# Nanobody mutations against a tyrosine phosphatase domain protein

The target is a tyrosine specific protein phosphatases domain-containing protein.

Target sequence: MSGYPPGPFEIQWALVDELAKSPRPGYPERQGIGTDEVDVWIEKIRGMGIKSIICFLSDDQLPFYSGLPSGLIQYYRDAGFDVAHIPEDDYKTPPLSEEGVRESVTSFERLQKPVLVHCSAGLARTGMAIDAILFS

Starting nanobody, numbered sequentially along the chain: EVQLVESGGGLVQPGGSLRLSCAASGYSVSGLAMGWYRQAPGKGREFVAAILGGDVPLYADSVKGRFTISRDNSKNTVYLQMNSLRAEDTAVYYCAARYGDSVGPFYWGQGTQVTVSS

Predicted structure:
Amino acid sequence: MSGYPPGPFEIQWALVDELAKSPRPGYPERQGIGTDEVDVWIEKIRGMGIKSIICFLSDDQLPFYSGLPSGLIQYYRDAGFDVAHIPEDDYKTPPLSEEGVRESVTSFERLQKPVLVHCSAGLARTGMAIDAILFS
Amino acid sequence: EVQLVESGGGLVQPGGSLRLSCAASGYSVSGLAMGWYRQAPGKGREFVAAILGGDVPLYADSVKGRFTISRDNSKNTVYLQMNSLRAEDTAVYYCAARYGDSVGPFYWGQGTQVTVSS
Repeated sequence: MSGYPPGPFEIQWALVDELAKSPRPGYPERQGIGTDEVDVWIEKIRGMGIKSIICFLSDDQLPFYSGLPSGLIQYYRDAGFDVAHIPEDDYKTPPLSEEGVRESVTSFERLQKPVLVHCSAGLARTGMAIDAILFS
Repeated sequence: EVQLVESGGGLVQPGGSLRLSCAASGYSVSGLAMGWYRQAPGKGREFVAAILGGDVPLYADSVKGRFTISRDNSKNTVYLQMNSLRAEDTAVYYCAARYGDSVGPFYWGQGTQVTVSS
């Protein structure tokens, strides 16, 4: 298990106006997620002023979004966000690889702020990335 | 509240080694992301190294290959092994920690002086 216990499934600032965390849109649904669910989430983060997204969803989690015509990552980009997609498998120990940690830090450095980070539940992979970003 | 106490600083010749310790109290180091910063005279505070969940390390480029961060949960302590020390490593070294939920503040130690001099 990761070093990050389960927490609330909500969108939160880790650093106000700079860095936010979230579960994936439509969480915990695992199939058929489409524009209805994703647009609600997009409007929330747009209201927070988010400009960029770091997404850790793996190749086996992206198909949950079969209701989106070009998949989730392209949907984010079409909605006007800068996106770093850093696929990392769920349920690993550690939650992120050393490369995934490094890419999280470099992606945050280059992306337009505020940046939102999400994985599936928004806990383990996301929490580890936020710690790496705030330390560096 | 987490309290952090650094130790192990001192005077060492160039090329030498030191091991810094950061003992935590008030919380388990296994539930923290922990790291080290340093501040040389007249300069800003600089990231050195961190140890994240699952003991994944992160290093500043200036120390990669020379410094190693590690954690000993039985002693509630994080270590920074510093090898091949150089004059530019001279600084006060500060231990820092965050709770693993990623929304709280940094906690800081008082610092320990490292001086690399002939």

All structures and outcomes here are computed predictions about the binding interface, not measurements.

## Step 1: Val56Thr

Val56, in the binder's CDR2, rests against target Pro94, Glu98 and Met128. In silico, the Val56Thr variant's affinity is on par with the baseline, which stays the starting design.

Threonine keeps only the Met128 contact, and binder Ser102 loses target Ile130. Its valine-like shape may explain why the added hydroxyl is tolerated.

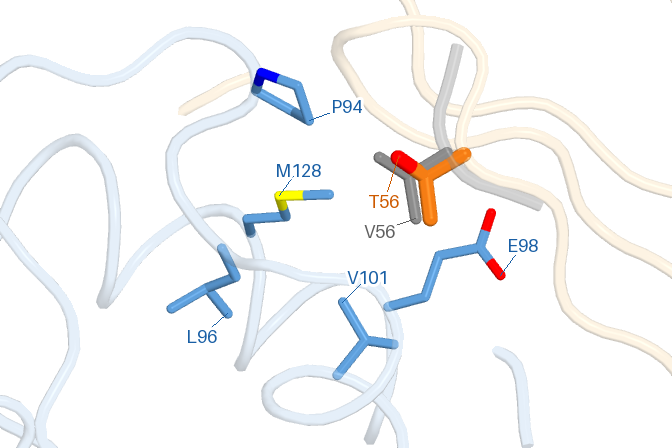
Val56Thr near target Pro94, Glu98 and Met128, with the old side chain gray, the new one orange and target residues blue. The close-ups each come from a single predicted structure, whose polar contacts are dashed; some don't hold up in repeat predictions, and the text doesn't count them.

## Step 2: Ala50Trp and Arg98Trp

Binder Ala50 (CDR2) lies against target Phe135. Binder Arg98 (CDR3) forms a salt bridge with target Asp131 and touches Leu134 and Phe135. Flagging this pair: predicted binding is far looser than the baseline's, so both are dropped.

No reliable bound arrangement emerges. Two bulky rings may crowd Phe135, and the charge partner for Asp131 is gone, but the effects cannot be separated.

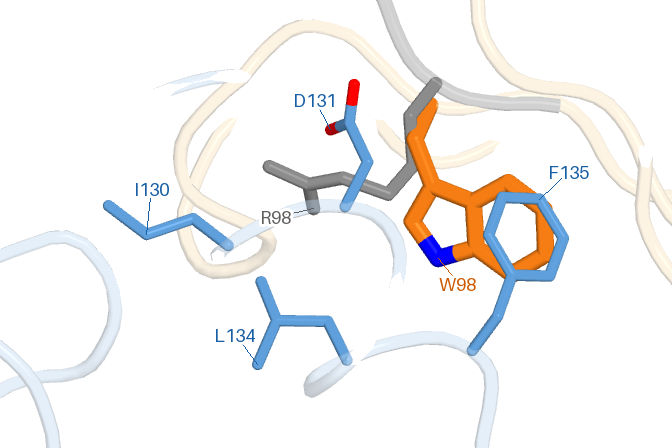
Arg98Trp, overlaid on the earlier pose, near target Asp131, Leu134 and Phe135.

## Step 3: Leu58Phe and Phe106Leu

Binder Leu58 (CDR2) contacts target Ala132, while Phe106 (CDR3) covers target Leu134 and Phe135. Relative to the baseline, the swap makes the predicted interaction much weaker and is discarded.

The binder's placement becomes uncertain. Both positions stay hydrophobic, which suggests that shape matters at one or both.

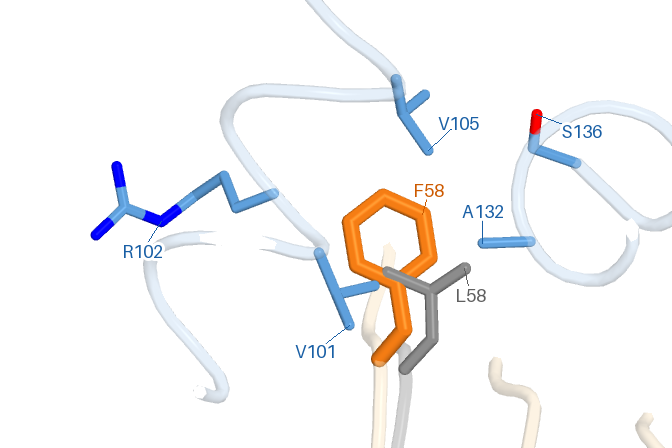
Leu58Phe near target Val101, Val105 and Ala132.

## Step 4: Gly54Ser and Ser102Glu

Binder Gly54 (CDR2) grazes target Pro94, and Ser102 (CDR3) meets target Ile130. The double mutant's computed affinity falls far below the baseline, and neither mutation is kept.

The complex has no dependable geometry. Serine might restrict a turn that needs glycine, or glutamate might put a charge against a nonpolar surface.

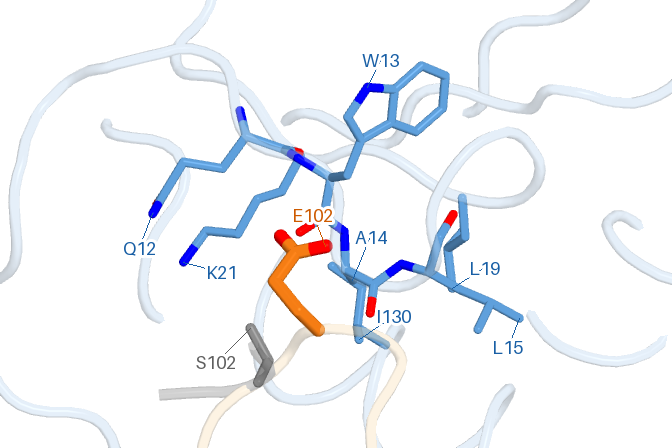
Ser102Glu, overlaid on the earlier pose, near target Ala14, Lys21 and Ile130.

## Step 5: Ala50Pro and Gly53Ala

In the binder's CDR2, Ala50 contacts target Phe135, and Gly53 only skims target Pro94 and Met128. Flagging these mutations: the variant is expected to bind far more loosely, so the baseline stands.

No convincing docking results. Proline lacks a backbone NH and could disturb the strand entering CDR2, though this pairing cannot assign the cause.

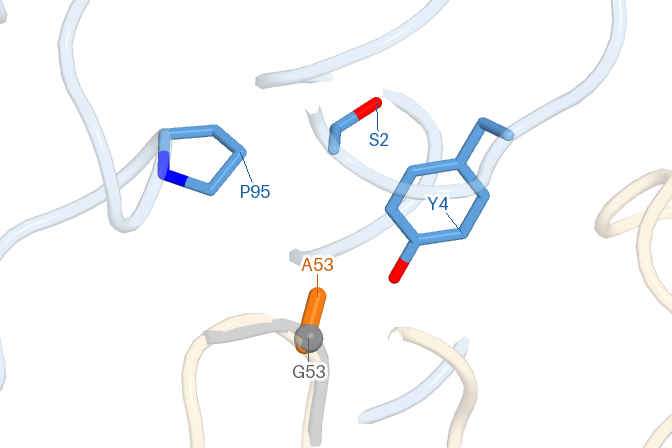
Gly53Ala near target Ser2, Tyr4 and Pro95.

## Step 6: Asp101Phe and Val103Leu

In the binder's CDR3, Asp101 makes a backbone hydrogen bond to target Lys21. Val103 lightly brushes target Gln12, Trp13, Ala14 and Lys21. Relative to the baseline, the pair makes the modelled interaction stronger, and this variant becomes the baseline.

Phe101 lies on target Gly127 and Met128, with its backbone hydrogen bond now going to Asp131. Leu103 settles against target Gln12, Ala14 and Lys21. Binder Val56 and Leu58 also gain target Val101 and Val105, respectively, while binder Ser102 loses Ile130. The loop plausibly covers both a helix and the neighboring strands better, but the credit cannot be divided.

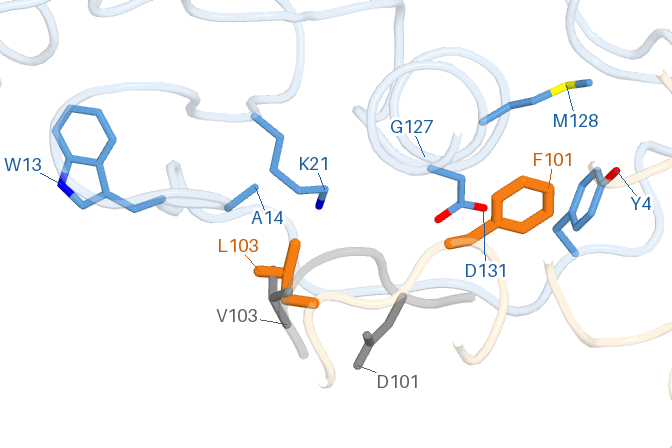
Asp101Phe and Val103Leu near target Ala14, Lys21, Gly127, Met128 and Asp131.

## Step 7: Ala33His

Binder Ala33 (CDR1) sits against target Asp131 and Phe135. In silico, the Ala33His variant's affinity declines from the baseline, so alanine stays.

Histidine keeps both contacts and adds a hydrogen bond to Asp131. Binder Arg98 gains target Leu134, and Phe101 gains target Ala124. However, Arg98 loses its salt bridge, and binder Leu52 and Leu58 lose target Asp131 and Ala132, respectively. Histidine probably competes for the aspartate, trading a charge pair for a less valuable bond.

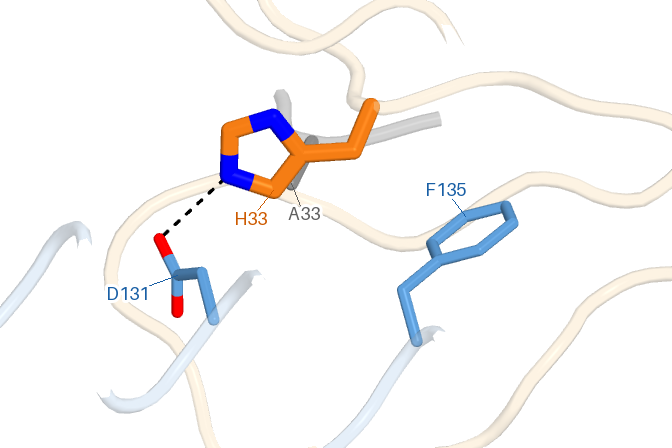
Ala33His beside target Asp131 and Phe135.

## Step 8: Gly35Leu and Phe101Met

Binder Gly35 (CDR1) is just within reach of target Phe135. Binder Phe101 contacts target Gly127 and Met128 and bonds through its backbone to Asp131. Flagging this combination: predicted binding is much looser than the baseline's, and it is set aside.

The binder finds no well-defined position. Leucine may fill space that Phe135 needs, although methionine's share is unknown.

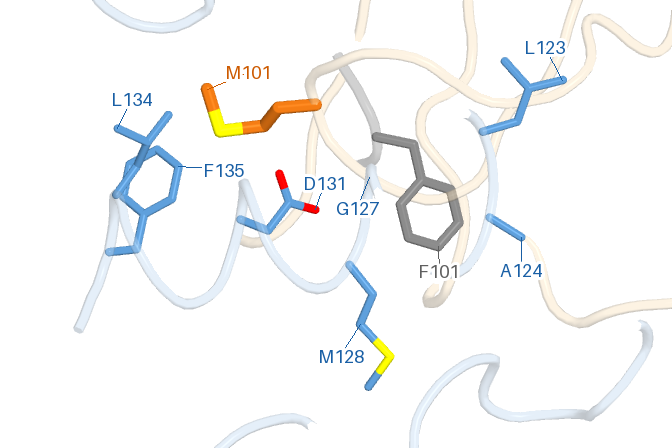
Phe101Met near target Gly127, Met128 and Asp131.

## Step 9: Phe101Val

Binder Phe101, which covers target Gly127 and Met128, now changes alone. Relative to the baseline, Phe101Val makes the predicted interaction weaker and is not carried forward.

Valine retains Gly127 and the backbone bond to Asp131 but misses Met128. Its short side chain, branched next to the backbone, may suit this loop position poorly.

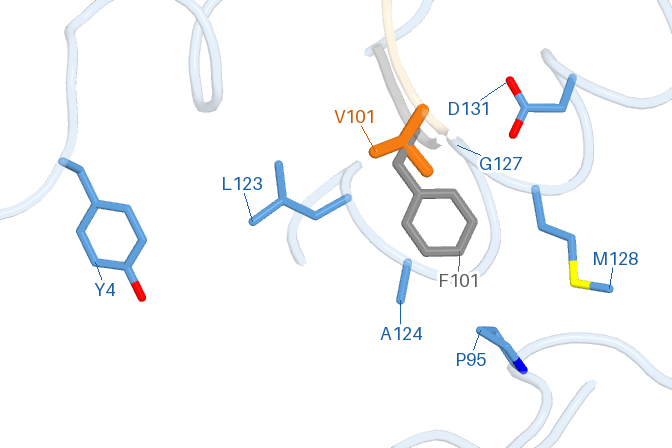
Phe101Val near target Gly127, Met128 and Asp131.

## Step 10: Phe101Glu

The same binder ring over target Gly127 and Met128 gives way to an acid. In silico, the Phe101Glu variant's affinity matches the baseline, which keeps phenylalanine.

Glutamate makes the same contacts as valine, so losing Met128 cannot by itself explain valine's decline. An aromatic ring appears optional. Greater length or the lack of branching beside the backbone may be what counts.

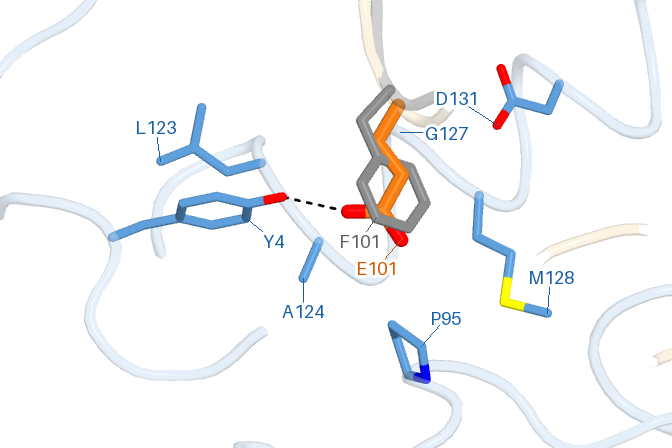
Phe101Glu near target Gly127, Met128 and Asp131.

## Step 11: Val56Gly and Ala97Tyr

Binder Val56 contacts target Pro94, Glu98, Val101 and Met128, while Ala97 (CDR3) has only a marginal contact with target Phe135. Flagging the pair: modelled binding is far looser than the baseline's, and both are dropped.

The bound orientation is unresolved. Glycine removes the side chain that threonine could mimic, and tyrosine adds bulk near Phe135. Either could be responsible.

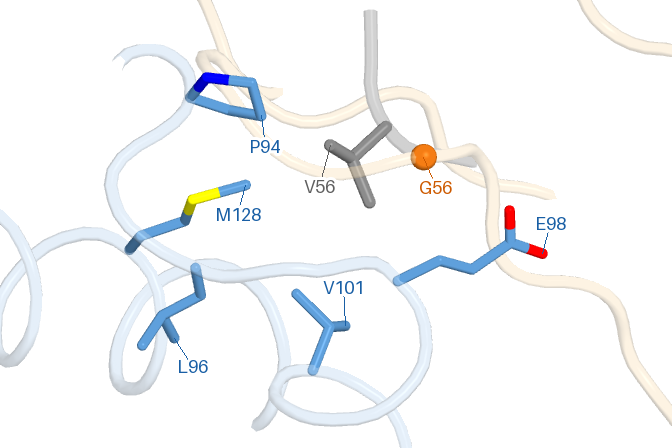
Val56Gly, overlaid on the earlier pose, near target Pro94, Glu98, Val101 and Met128.

## Step 12: Gly53Ala

Binder Gly53, at the fringe of target Pro94 and Met128, is mutated on its own. Relative to the baseline, Gly53Ala makes the computed interaction stronger and joins Phe101 and Leu103 in the new baseline.

The added methyl rests on Met128, probably filling a small gap and perhaps steadying CDR2. This points to Ala50Pro as the trouble in step 5, though the baseline has changed since then.

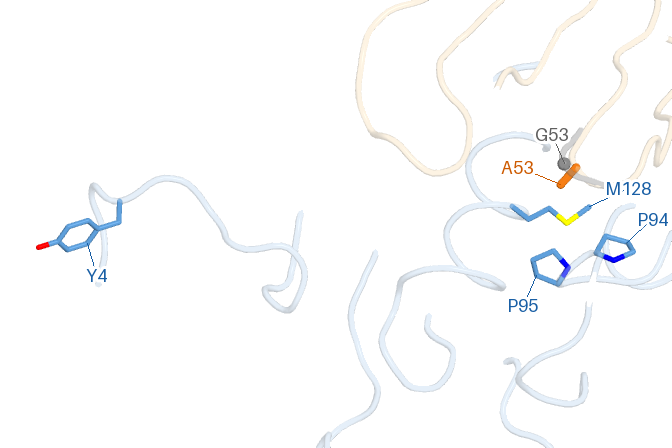
Gly53Ala near target Pro94, Pro95 and Met128.

## Step 13: Arg98Tyr

Binder Arg98 pairs with target Asp131 and leans on Phe135. In silico, the Arg98Tyr variant's affinity drops far below the baseline, so arginine stays.

Tyrosine makes no consistent target contact, and the binder docks differently. A neutral ring cannot replace the salt bridge, which likely helps set the orientation. That reading also fits the tryptophan variant in step 2.

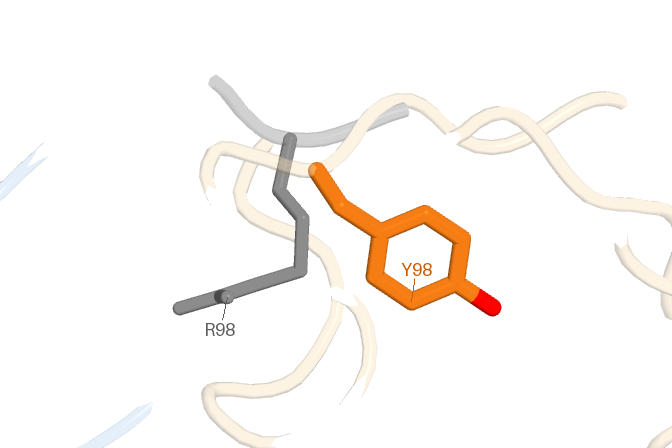
Arg98Tyr, with the old binder overlaid on the new pose and no target residue close enough to draw.

## Step 14: Ala96Met and Phe106Leu

In the binder's CDR3, Ala96 grazes target Phe135, and Phe106 covers target Leu134 and Phe135. Flagging these two: expected binding is much looser than the baseline's, and neither is retained.

Binder Met96 and Leu52 gain Phe135, but Leu106 has no stable hold on the target. Leu52 loses Asp131, and Arg98 loses both its salt bridge and Phe135. Methionine may crowd the site, or leucine may lack the ring's reach. Both Phe106Leu variants fare badly, but neither isolates that mutation.

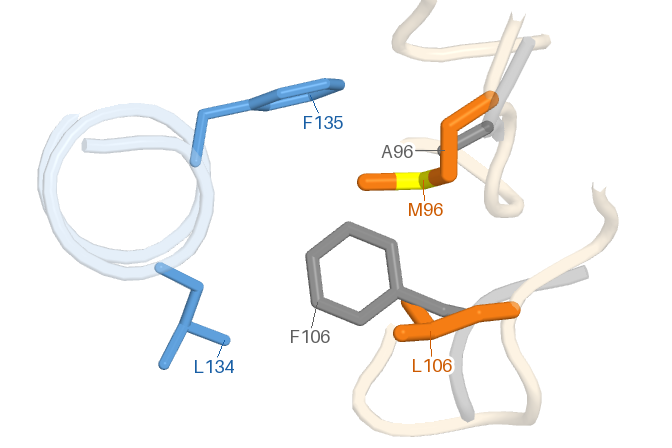
Phe106Leu and Ala96Met near target Leu134 and Phe135.

## Step 15: Gly100Met

Binder Gly100 (CDR3) makes only glancing contact with target Asp131. Relative to the baseline, Gly100Met makes the predicted interaction stronger and is adopted.

Methionine's contact with Asp131 is just as faint, so the contacts do not explain the gain. Replacing glycine might stiffen the loop.

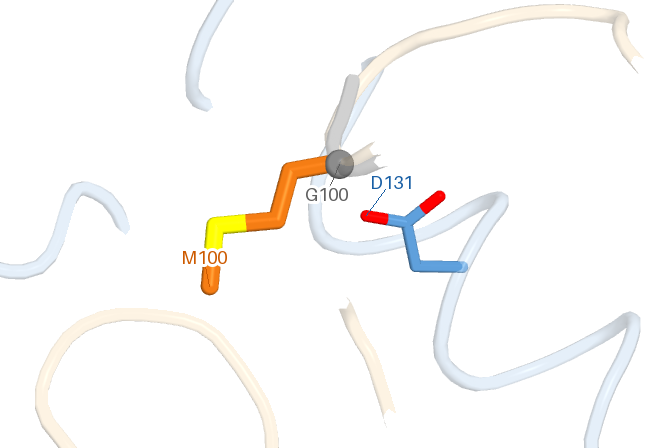
Gly100Met near target Asp131.

## The resulting design

The best design carries Gly53Ala, Gly100Met, Asp101Phe and Val103Leu. It is predicted to bind far better than the start, with a confidently modelled interface.

Final sequence: EVQLVESGGGLVQPGGSLRLSCAASGYSVSGLAMGWYRQAPGKGREFVAAILAGDVPLYADSVKGRFTISRDNSKNTVYLQMNSLRAEDTAVYYCAARYMFSLGPFYWGQGTQVTVSS

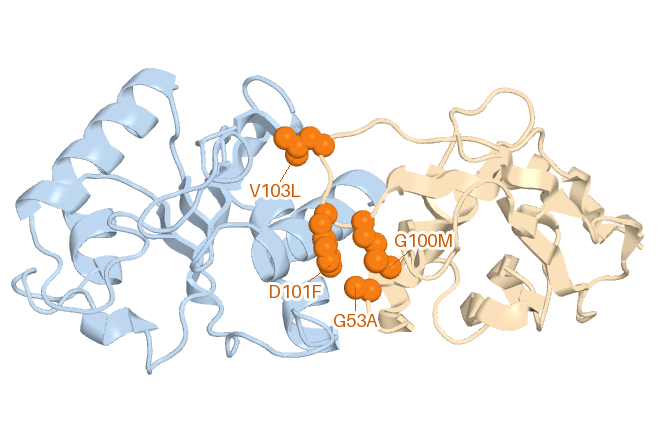
The whole final complex, with the target pale blue, the binder pale orange and the side chains that differ from the start as orange spheres.

## What this target wants

The predictions favor a close fit around target Phe135 and a positive partner for target Asp131. Binder Tyr37, Phe47 and Phe106 surround Phe135 with aromatic rings, and Tyr37 also hydrogen bonds to its backbone. Small Ala33 and Ala50 appear to leave it room. Binder Arg98 supplies the salt bridge to Asp131.

In CDR2, the models favor compact, mostly nonpolar side chains. Leu52, Ala53, Val56, Pro57 and Leu58 together cover target Pro94, Glu98, Val101, Val105, Met128 and Ala132, and threonine is tolerated at binder position 56.

In CDR3, they favor methionine over glycine at 100, and phenylalanine or glutamate over valine at 101, whose backbone bonds to Asp131. Leu103, introduced only alongside Phe101, extends the interface to target Gln12, Ala14 and Lys21.

The predictions argue most directly against an aromatic replacement for Arg98 and against histidine at binder position 33. On weaker evidence from paired mutations, they also discourage bulk at binder positions 35, 50, 96 and 97, proline at 50, glycine at 56 and leucine at 106.